The target was a fibrinogen C-terminal domain-containing protein from a ray-finned fish (Actinopterygii), and the sequence used may cover just one domain. The site was a patch of loops and helices, and the binder was a 119-residue nanobody.

Target sequence: MYTVKVLSKLRFPFPTDCSQELLNGALESGEVDIYPQGKEGRSVRVYCDMETDGGGWTVFQRRMNGRTDFYRTWTEYSAGFGNLSEEFWLGNDVLYNLTSVGPMSLRVDMRYGNKTVYAHYANFSIDSKERHYTLTVSGYTGNAGDSMRYHNSRPFSSWDKNPDPLGIHCARSYMGGWWYKNCYKTNLNGIYGANHDNQGIVWIDWKGKDVSIPFTEMKVRPSRFSPATHG

Starting nanobody: QVQLQESGGGLVQAGGSLRLSCAASGYKNRLENMAWYRQAPGKEREFVAAIFFFGGTNYADSVKGRFTISRDNAKNTVYLQMNSLKPEDTAVYYCAAAEEFDDDGEIYWGQGTQVTVSS

In silico complex, binder last:
């Protein structure tokens, strides 16, 4: 969404992420097309969060109602699934493209009842598909507690592909696609509403293993983004 | 320190059965999972089976239907019932365990027990 003040031309005709779309004057959250690989690449429809912490966040995961199945194949996690207006996973191929062009921060927003918390990681990326989308995450701040640090350096796995050298099939036990270790301190792609068997949407340092979190969003923005320098 | 003690290995003819045991001690948090791995001469250590505290299990494809993992949570002991043994099952079998909420993800290993399946 653009203001009247930027009608003359767009600063970024082919925005690579939601932070560039914000700089084009799109001040309302919603679905937009971005170009993670630049103007020569394919456009990708994403959801932009233009409100949280100054905006410009490209959302890659949301849980809110349990209508989308997250017990998906490797191919589905690679390509993405769900509905941008509700629950979705953007896709590991897109996430790789977003995090490989420059330094990115991760923000995780979570809600339980009227309480909200967040985790912010100054450094976030995933490796290519050939390296199993292996997670790099560090530089925690926030009030949710640091449940992602445990997962640093782990390959992604799904129920049909387990590149984890330990061989333990965490995805089949905890019902998601994730950067499992042995097995998790957080599992945001778990079973919606499952408050038993440790199979829910879990952030251990906030709600333990037996409380499934009913709202989550995972989102990325350039690490050098400064909300104070945007108009 | 978590310590793991394996027992039950030995020599058995093809088609036979063995039952391995592994007792854990020295843990300060409950053990989230216990597992068996094996290593044949000249090969890398490979996953065999795992069992989680709540009873979920998973198995390597090569042993599925022939091996059964179980645990006694009160004794923190894991068992591996190995049926229809093949010469390819010959290996040193290692018990492994991880504590719940271990921030570093430490895996504790036993010293191993030899299983030899003769043809």
């Amino acid at each position: 969404m653009y203001t009247v003040k930027v009608l003359s031309k767009l600063r970024f005709p082919f925005p690579t992420d939601c932070s560039q779309e914000l700089l084009n004057g799109a001040l309302e959250s919603g679905e937009v097309d971005i170009y993670p690989q630049g103007k020569e690449g394919r456009s990708v429809r994403v959801y932009c969060d233009m409100e949280t912490d100054g905006g410009g966040w490209t959302v890659f995961q949301r849980r809110m109602n349990g209508r989308t199945d997250f017990y998906r194949t490797w191919t589905e996690y690679s390509a993405g699934f769900g509905n941008l207006s509700e629950e979705f996973w953007l896709g590991n191929d897109v996430l790789y493209n977003l995090t490989s062009v420059g330094p990115m921060s991760l923000r995780v927003d979570m809600r339980y009842g009227n309480k909200t918390v967040y985790a912010h990681y100054a450094n976030f990326s995933i490796d290519s598909k050939e390296r199993h989308y292996t997670l790099t995450v560090s530089g925690y701040t926030g009030n949710a507690g640091d449940s992602m640090r445990y997962h640093n350096s782990r390959p992604f796995s799904s129920w049909d592909k387990n590149p984890d050298p330990l061989g333990i099939h965490c995805a089949r036990s905890y019902m998601g696609g994730w950067w499992y270790k042995n097995c998790y301190k957080t599992n945001l792609n778990g079973i919606y509403g499952a408050n038993h068997d440790n199979q829910g949407i879990v952030w251990i340092d906030w709600k333990g293993k037996d409380v499934s979190i009913p709202f989550t969003e995972m989102k990325v923005r350039p690490s050098r983004f400064s909300p104070a320098t945007h108009g | 320190q978590v310590q793991l003690q394996e027992s039950g290995g030995g020599l058995v003819q093809a088609g036979g059965s063995l039952r391995l045991s592994c007792a854990a001690s020295g843990y300060k948090n409950r053990l989230e999972n216990m597992a068996w791995y094996r290593q044949a001469p000249g090969k890398e250590r490979e996953f065999v089976a795992a069992i989680f505290f709540f009873g979920g299990t998973n198995y390597a494809d090569s042993v599925k239907g022939r091996f059964t993992i179980s645990r006694d949570n009160a004794k923190n002991t894991v068992y591996l019932q190995m049926n229809s043994l093949k010469p390819e099952d010959t290996a040193v079998y290692y018990c492994a365990a991880a504590e719940e909420f271990d921030d570093d993800g430490e895996i504790y290993w036993g010293q191993g027990t030899q299983v030899t399946v003769s043809s």

Numbering runs sequentially along each chain, with no antibody scheme. All structures and changes in binding below were computed, and none was measured.

The site had a largely nonpolar part, where the binder's framework residues Y37 and F47 met target residues L166 to I168, and its CDR2 residue F52 lay against I168, S173, Y174 and C183. In the more polar part, the target's N182 and lysines K181, K185 and K209 faced CDR1 and an acidic CDR3. Each mutant was built on and compared with the best design so far, called the parent.

The E32W/F101E mutant was predicted to bind far less tightly than the parent. E32, in CDR1, had made a hydrogen bond to target Y174 and a salt bridge with K209, while F101, in CDR3, had rested against target I204 and K209. The mutant could not be placed reliably on the target. Losing the charge pair or putting a carboxylate beside I204 could each have been costly, but the two effects were not separated.

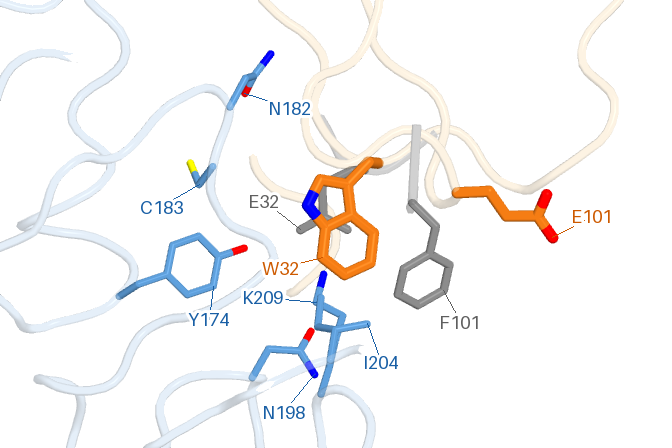
E32W and F101E laid onto the parent's pose near target Y174, I204 and K209, with old side chains in gray, new ones in orange and target residues in blue. In every panel, a dashed line is a polar contact in that particular model; the text goes by what most predictions agree on, which may be fewer bonds.

For D104E, the predicted call was no real difference. The backbone of this CDR3 residue had formed a hydrogen bond with target K181, which the longer glutamate only grazed. The binder's F101 also lost its contact with target I204. Neither contact seemed essential in this setting, and the parent was kept.

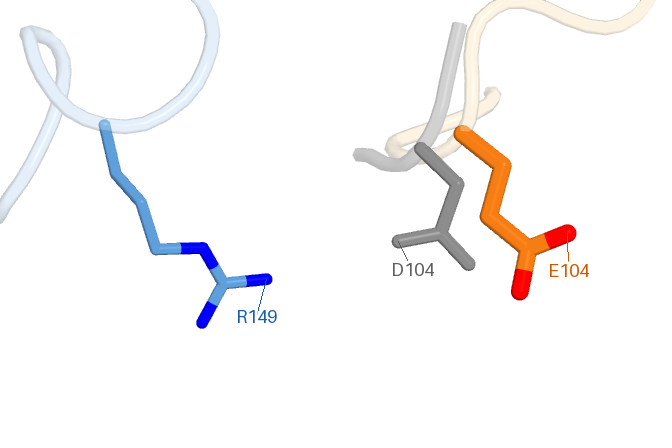
D104E, shown with target R149.

Next came F101R with I107E, predicted to reduce binding greatly. Both CDR3 residues had made packing contacts, F101 with target I204 and K209, and I107 with target L166. No dependable binding mode emerged for the mutant. Charged groups were probably poor partners for those nonpolar surfaces, and an arginine may also have been repelled by K209, though neither mutation could be blamed alone.

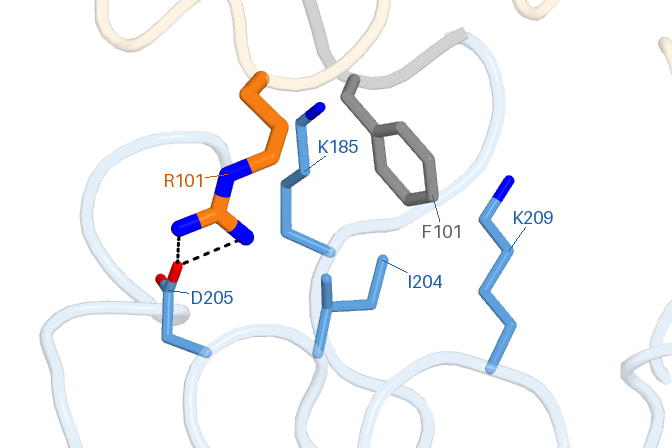
F101R, shown with target K185, I204, D205 and K209.

The G56S mutant was expected to bind more tightly than the parent. G56, in CDR2, had no lasting contact with the target, whereas serine formed a hydrogen bond to target S173. A small hydroxyl side chain apparently reached this polar partner without crowding the interface. This mutant became the parent.

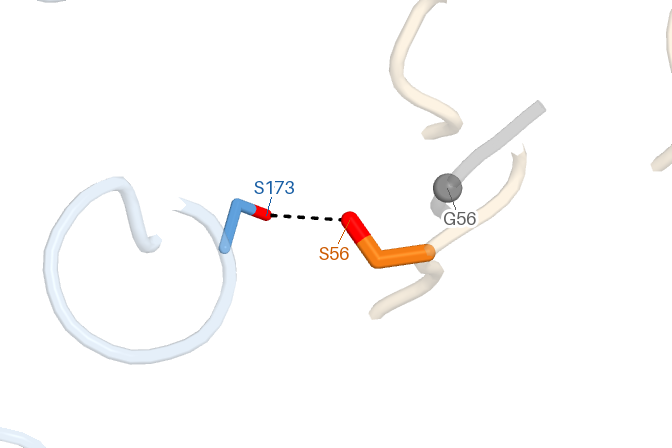
G56S, shown with target S173.

For F52R with D104L, the computed call was much weaker binding. F52 had sat among target I168, S173, Y174 and C183, and the backbone of D104 had bonded to target K181. The mutant found no convincing position on the target. Burying a charge where the aromatic ring had been was a likely cause, but D104L may have contributed.

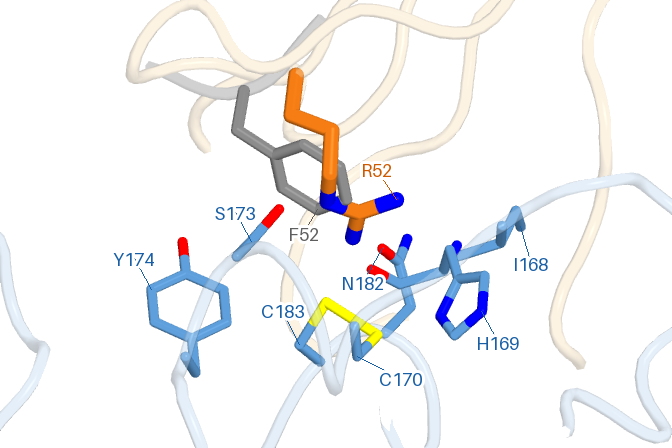
F52R, shown with target I168, S173, Y174 and C183.

Combining N33S with E100Q was predicted to reduce binding. In CDR1, N33 had been hydrogen-bonded to target N182, and the shorter serine lay against I168 instead. In CDR3, E100 had formed a salt bridge with target K209, while the neutral glutamine only brushed K209 and N198. The binder's F52 also traded contact with target Y174 for H169. The lost salt bridge was a plausible cause, although each mutation's share remained unknown.

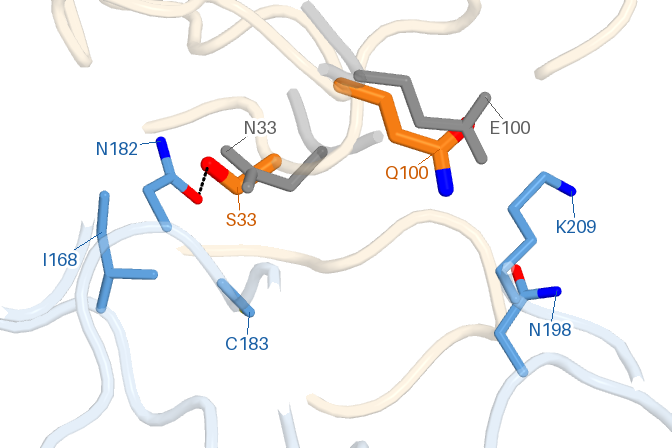
E100Q and N33S, shown with target I168, N182, N198 and K209.

The R30Y mutant was expected to bind less tightly than the parent. R30, in CDR1, had hydrogen-bonded to target N198, whereas tyrosine held no consistent contact. New contacts appeared elsewhere, including a salt bridge from the binder's D103 to target R149, but did not compensate. The flexible arginine presumably reached a partner that the rigid ring could not.

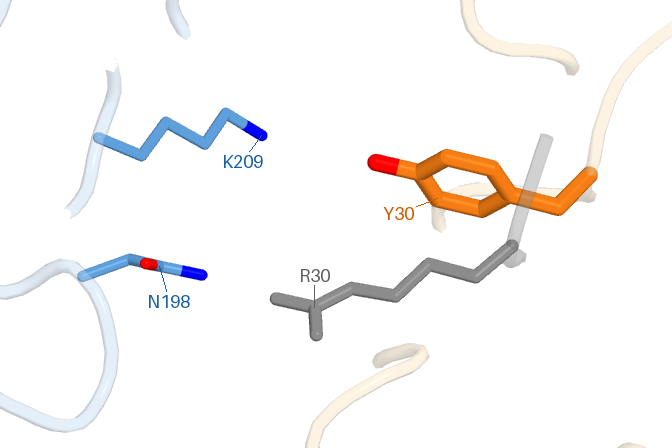
R30Y, shown with target N198 and K209.

For F52Y with F101Y, the prediction was weaker binding. Y52 kept the same four target neighbors, and Y101 stayed on target I204 while adding K185. The binder's N58 lost its contact with target H169. These small shifts did not clearly explain the result, though burying either new hydroxyl may have carried a cost.

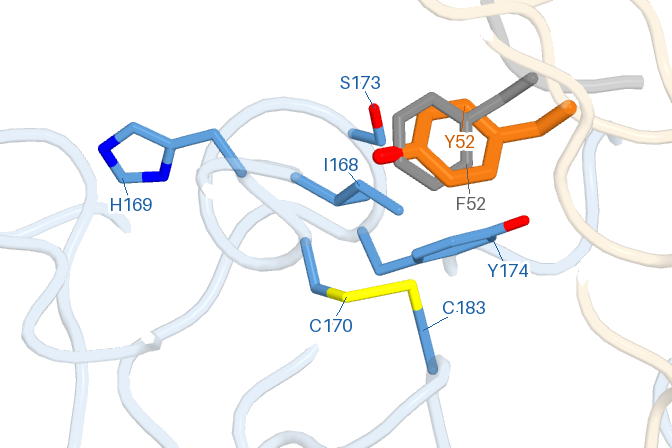
F52Y, shown with target I168, H169, S173, Y174 and C183.

Pairing E32K with F101I reduced modelled binding sharply. In the parent, E32 hydrogen-bonded to target Y174 and the backbone of C183, and F101 touched target I204. No reliable complex was obtained for the mutant. A lysine side chain cannot accept hydrogen bonds as glutamate does, and it brought positive charge to a lysine-rich surface. That may have mattered, as may the loss of the ring at 101.

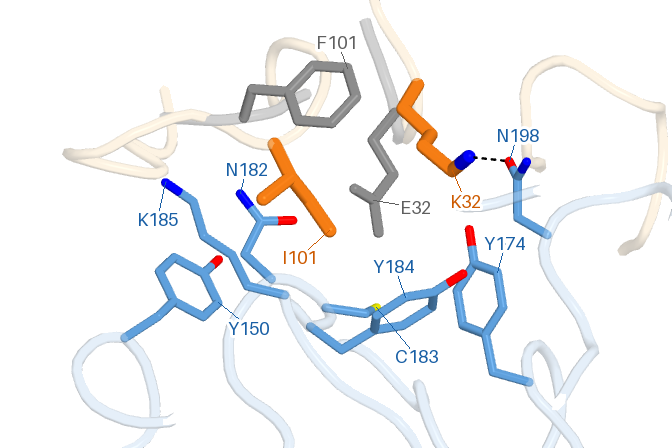
E32K and F101I, shown with target Y174, N182, C183 and K185.

The N58T mutant was predicted to hold the target less tightly than the parent. N58, in CDR2, had leaned on target H169, while threonine made only glancing contact with H169 and S173. The shorter, branched side chain probably lacked the reach to keep that packing.

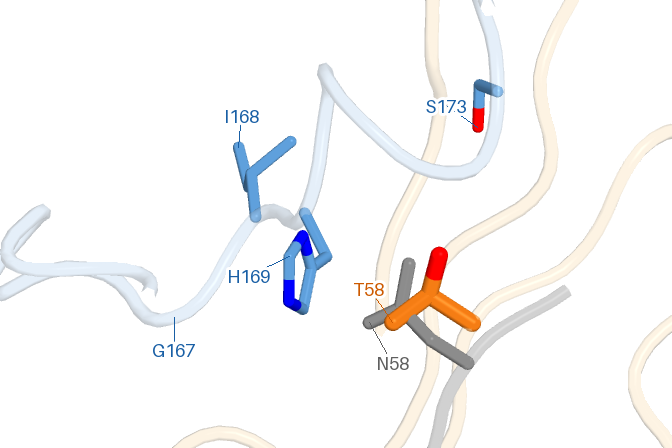
N58T, shown with target H169 and S173.

For R30D with G105P, the predicted call was far worse. R30 had supplied the hydrogen bond to target N198, and G105, in CDR3, had just skimmed target Y150. The mutant's placement was too uncertain to assign contacts. Aspartate shortened the side chain and reversed its charge, while proline restricted a flexible backbone, so either could have upset the fit.

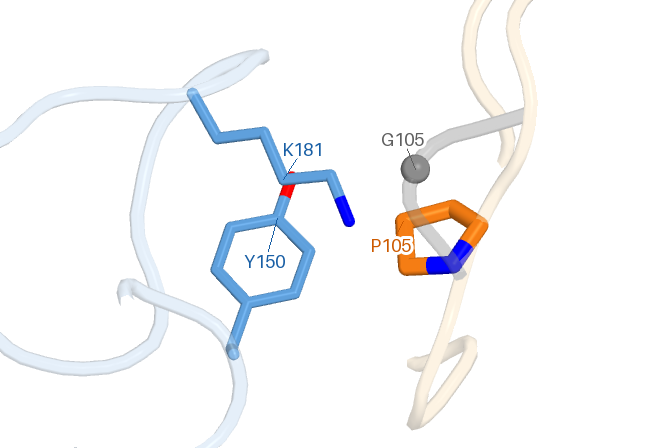
G105P, shown with target Y150 and K181.

A98N left predicted binding about where it was. This CDR3 alanine had scarcely reached target N182, and asparagine made a hydrogen bond to its backbone. Further hydrogen bonds joined the binder's N58 and D102 to target H169 and K185, respectively. The cost of stripping water from polar groups may have offset these gains, and the mutation was not kept.

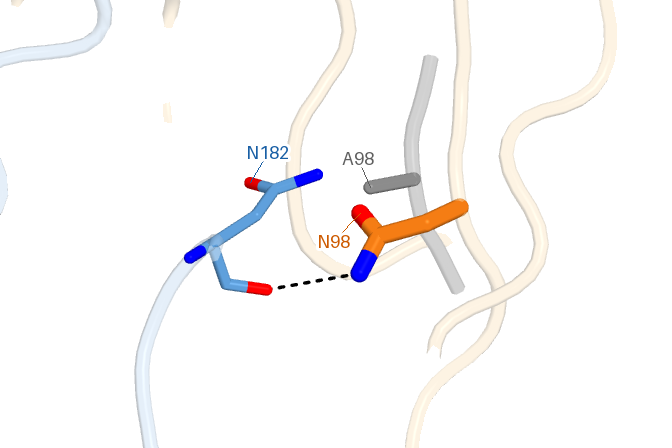
A98N, shown with target N182.

The L31I/N33F mutant was expected to bind far more tightly than the parent. Position 31, in CDR1, had no persistent target contact before or after. At 33, a hydrogen bond to target N182 gave way to a ring packed against both I168 and N182. The backbone of the binder's G105 gained a hydrogen bond to N182, while its I107 left target L166. Better filling of the space beside I168 was the likeliest explanation, but N33F was never tested alone. This mutant became the parent.

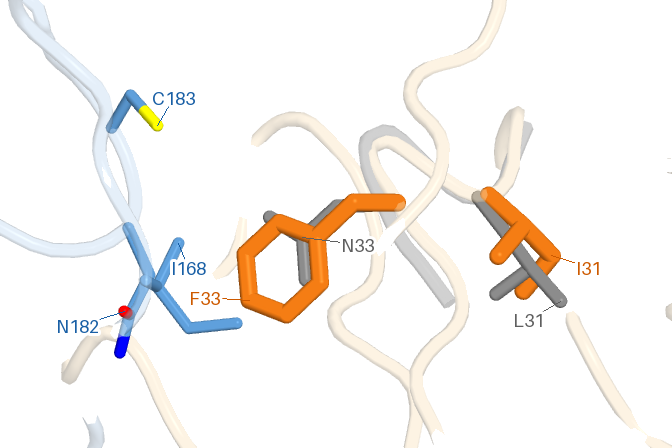
N33F and L31I, shown with target I168, N182 and C183.

For G105W, the computed call was much weaker binding. In place of glycine's backbone hydrogen bond to target N182, tryptophan made its own hydrogen bond to that residue and lay against both it and L166. However, the binder's F101, D103 and D104 lost their contacts with target I204, K185 and K181, respectively. The bulky ring seemed to gain its place by displacing much of CDR3.

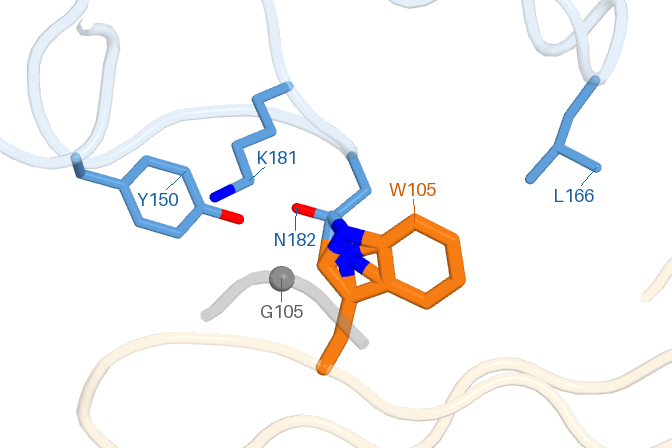
G105W, shown with target Y150, L166, K181 and N182.

A35D was predicted to reduce binding severely. A35, in CDR1, had been in marginal contact with target I168, and the mutant had no trustworthy bound position. A carboxylate was probably ill suited to this nonpolar spot, and the parent was retained.

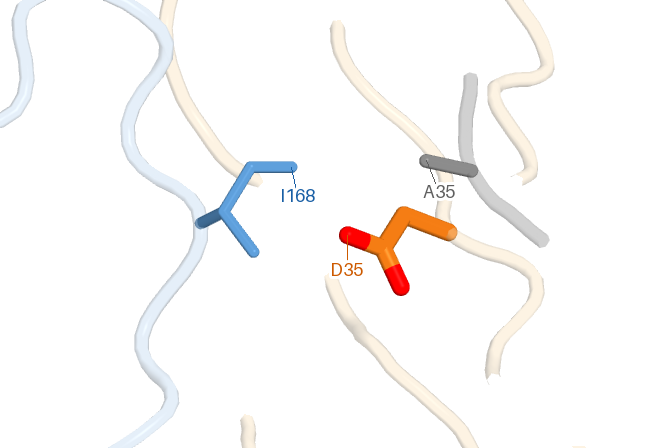
A35D, shown with target I168.

The best design overall carried L31I, N33F and G56S. It was predicted to bind far better than the starting nanobody, and its interface was modelled with confidence.

Final nanobody: QVQLQESGGGLVQAGGSLRLSCAASGYKNRIEFMAWYRQAPGKEREFVAAIFFFGSTNYADSVKGRFTISRDNAKNTVYLQMNSLKPEDTAVYYCAAAEEFDDDGEIYWGQGTQVTVSS

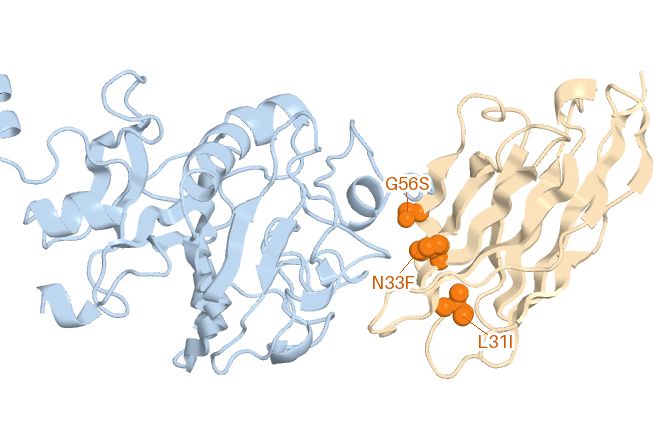
The final complex, with the target in pale blue, the binder in pale orange and the side chains changed by L31I, N33F and G56S as orange spheres.

The predictions favored a binder that surrounded target L166 to I168 with aromatic side chains: F33, Y37, F47 and F52. Around that core they favored polar residues of suitable reach, with the binder's S56 at target S173, N58 at H169, R30 at N198 and E32 at Y174. In CDR3, the preferred design kept acidic E100 and D103 opposite target K209 and K185, F101 against I204, and glycine at 105. Support for positions 30, 56, 58 and 105 came from single mutations, while the rest relied on paired mutations or contacts alone.

The predictions disfavored charge near the nonpolar patches, at binder position 35 and probably at 52 and 101, and bulk at 105. Pairs of mutations that removed the acid at 32 or 100 also fared poorly. Extra contacts did not by themselves improve predicted binding, especially when they came at the expense of those CDR3 already made.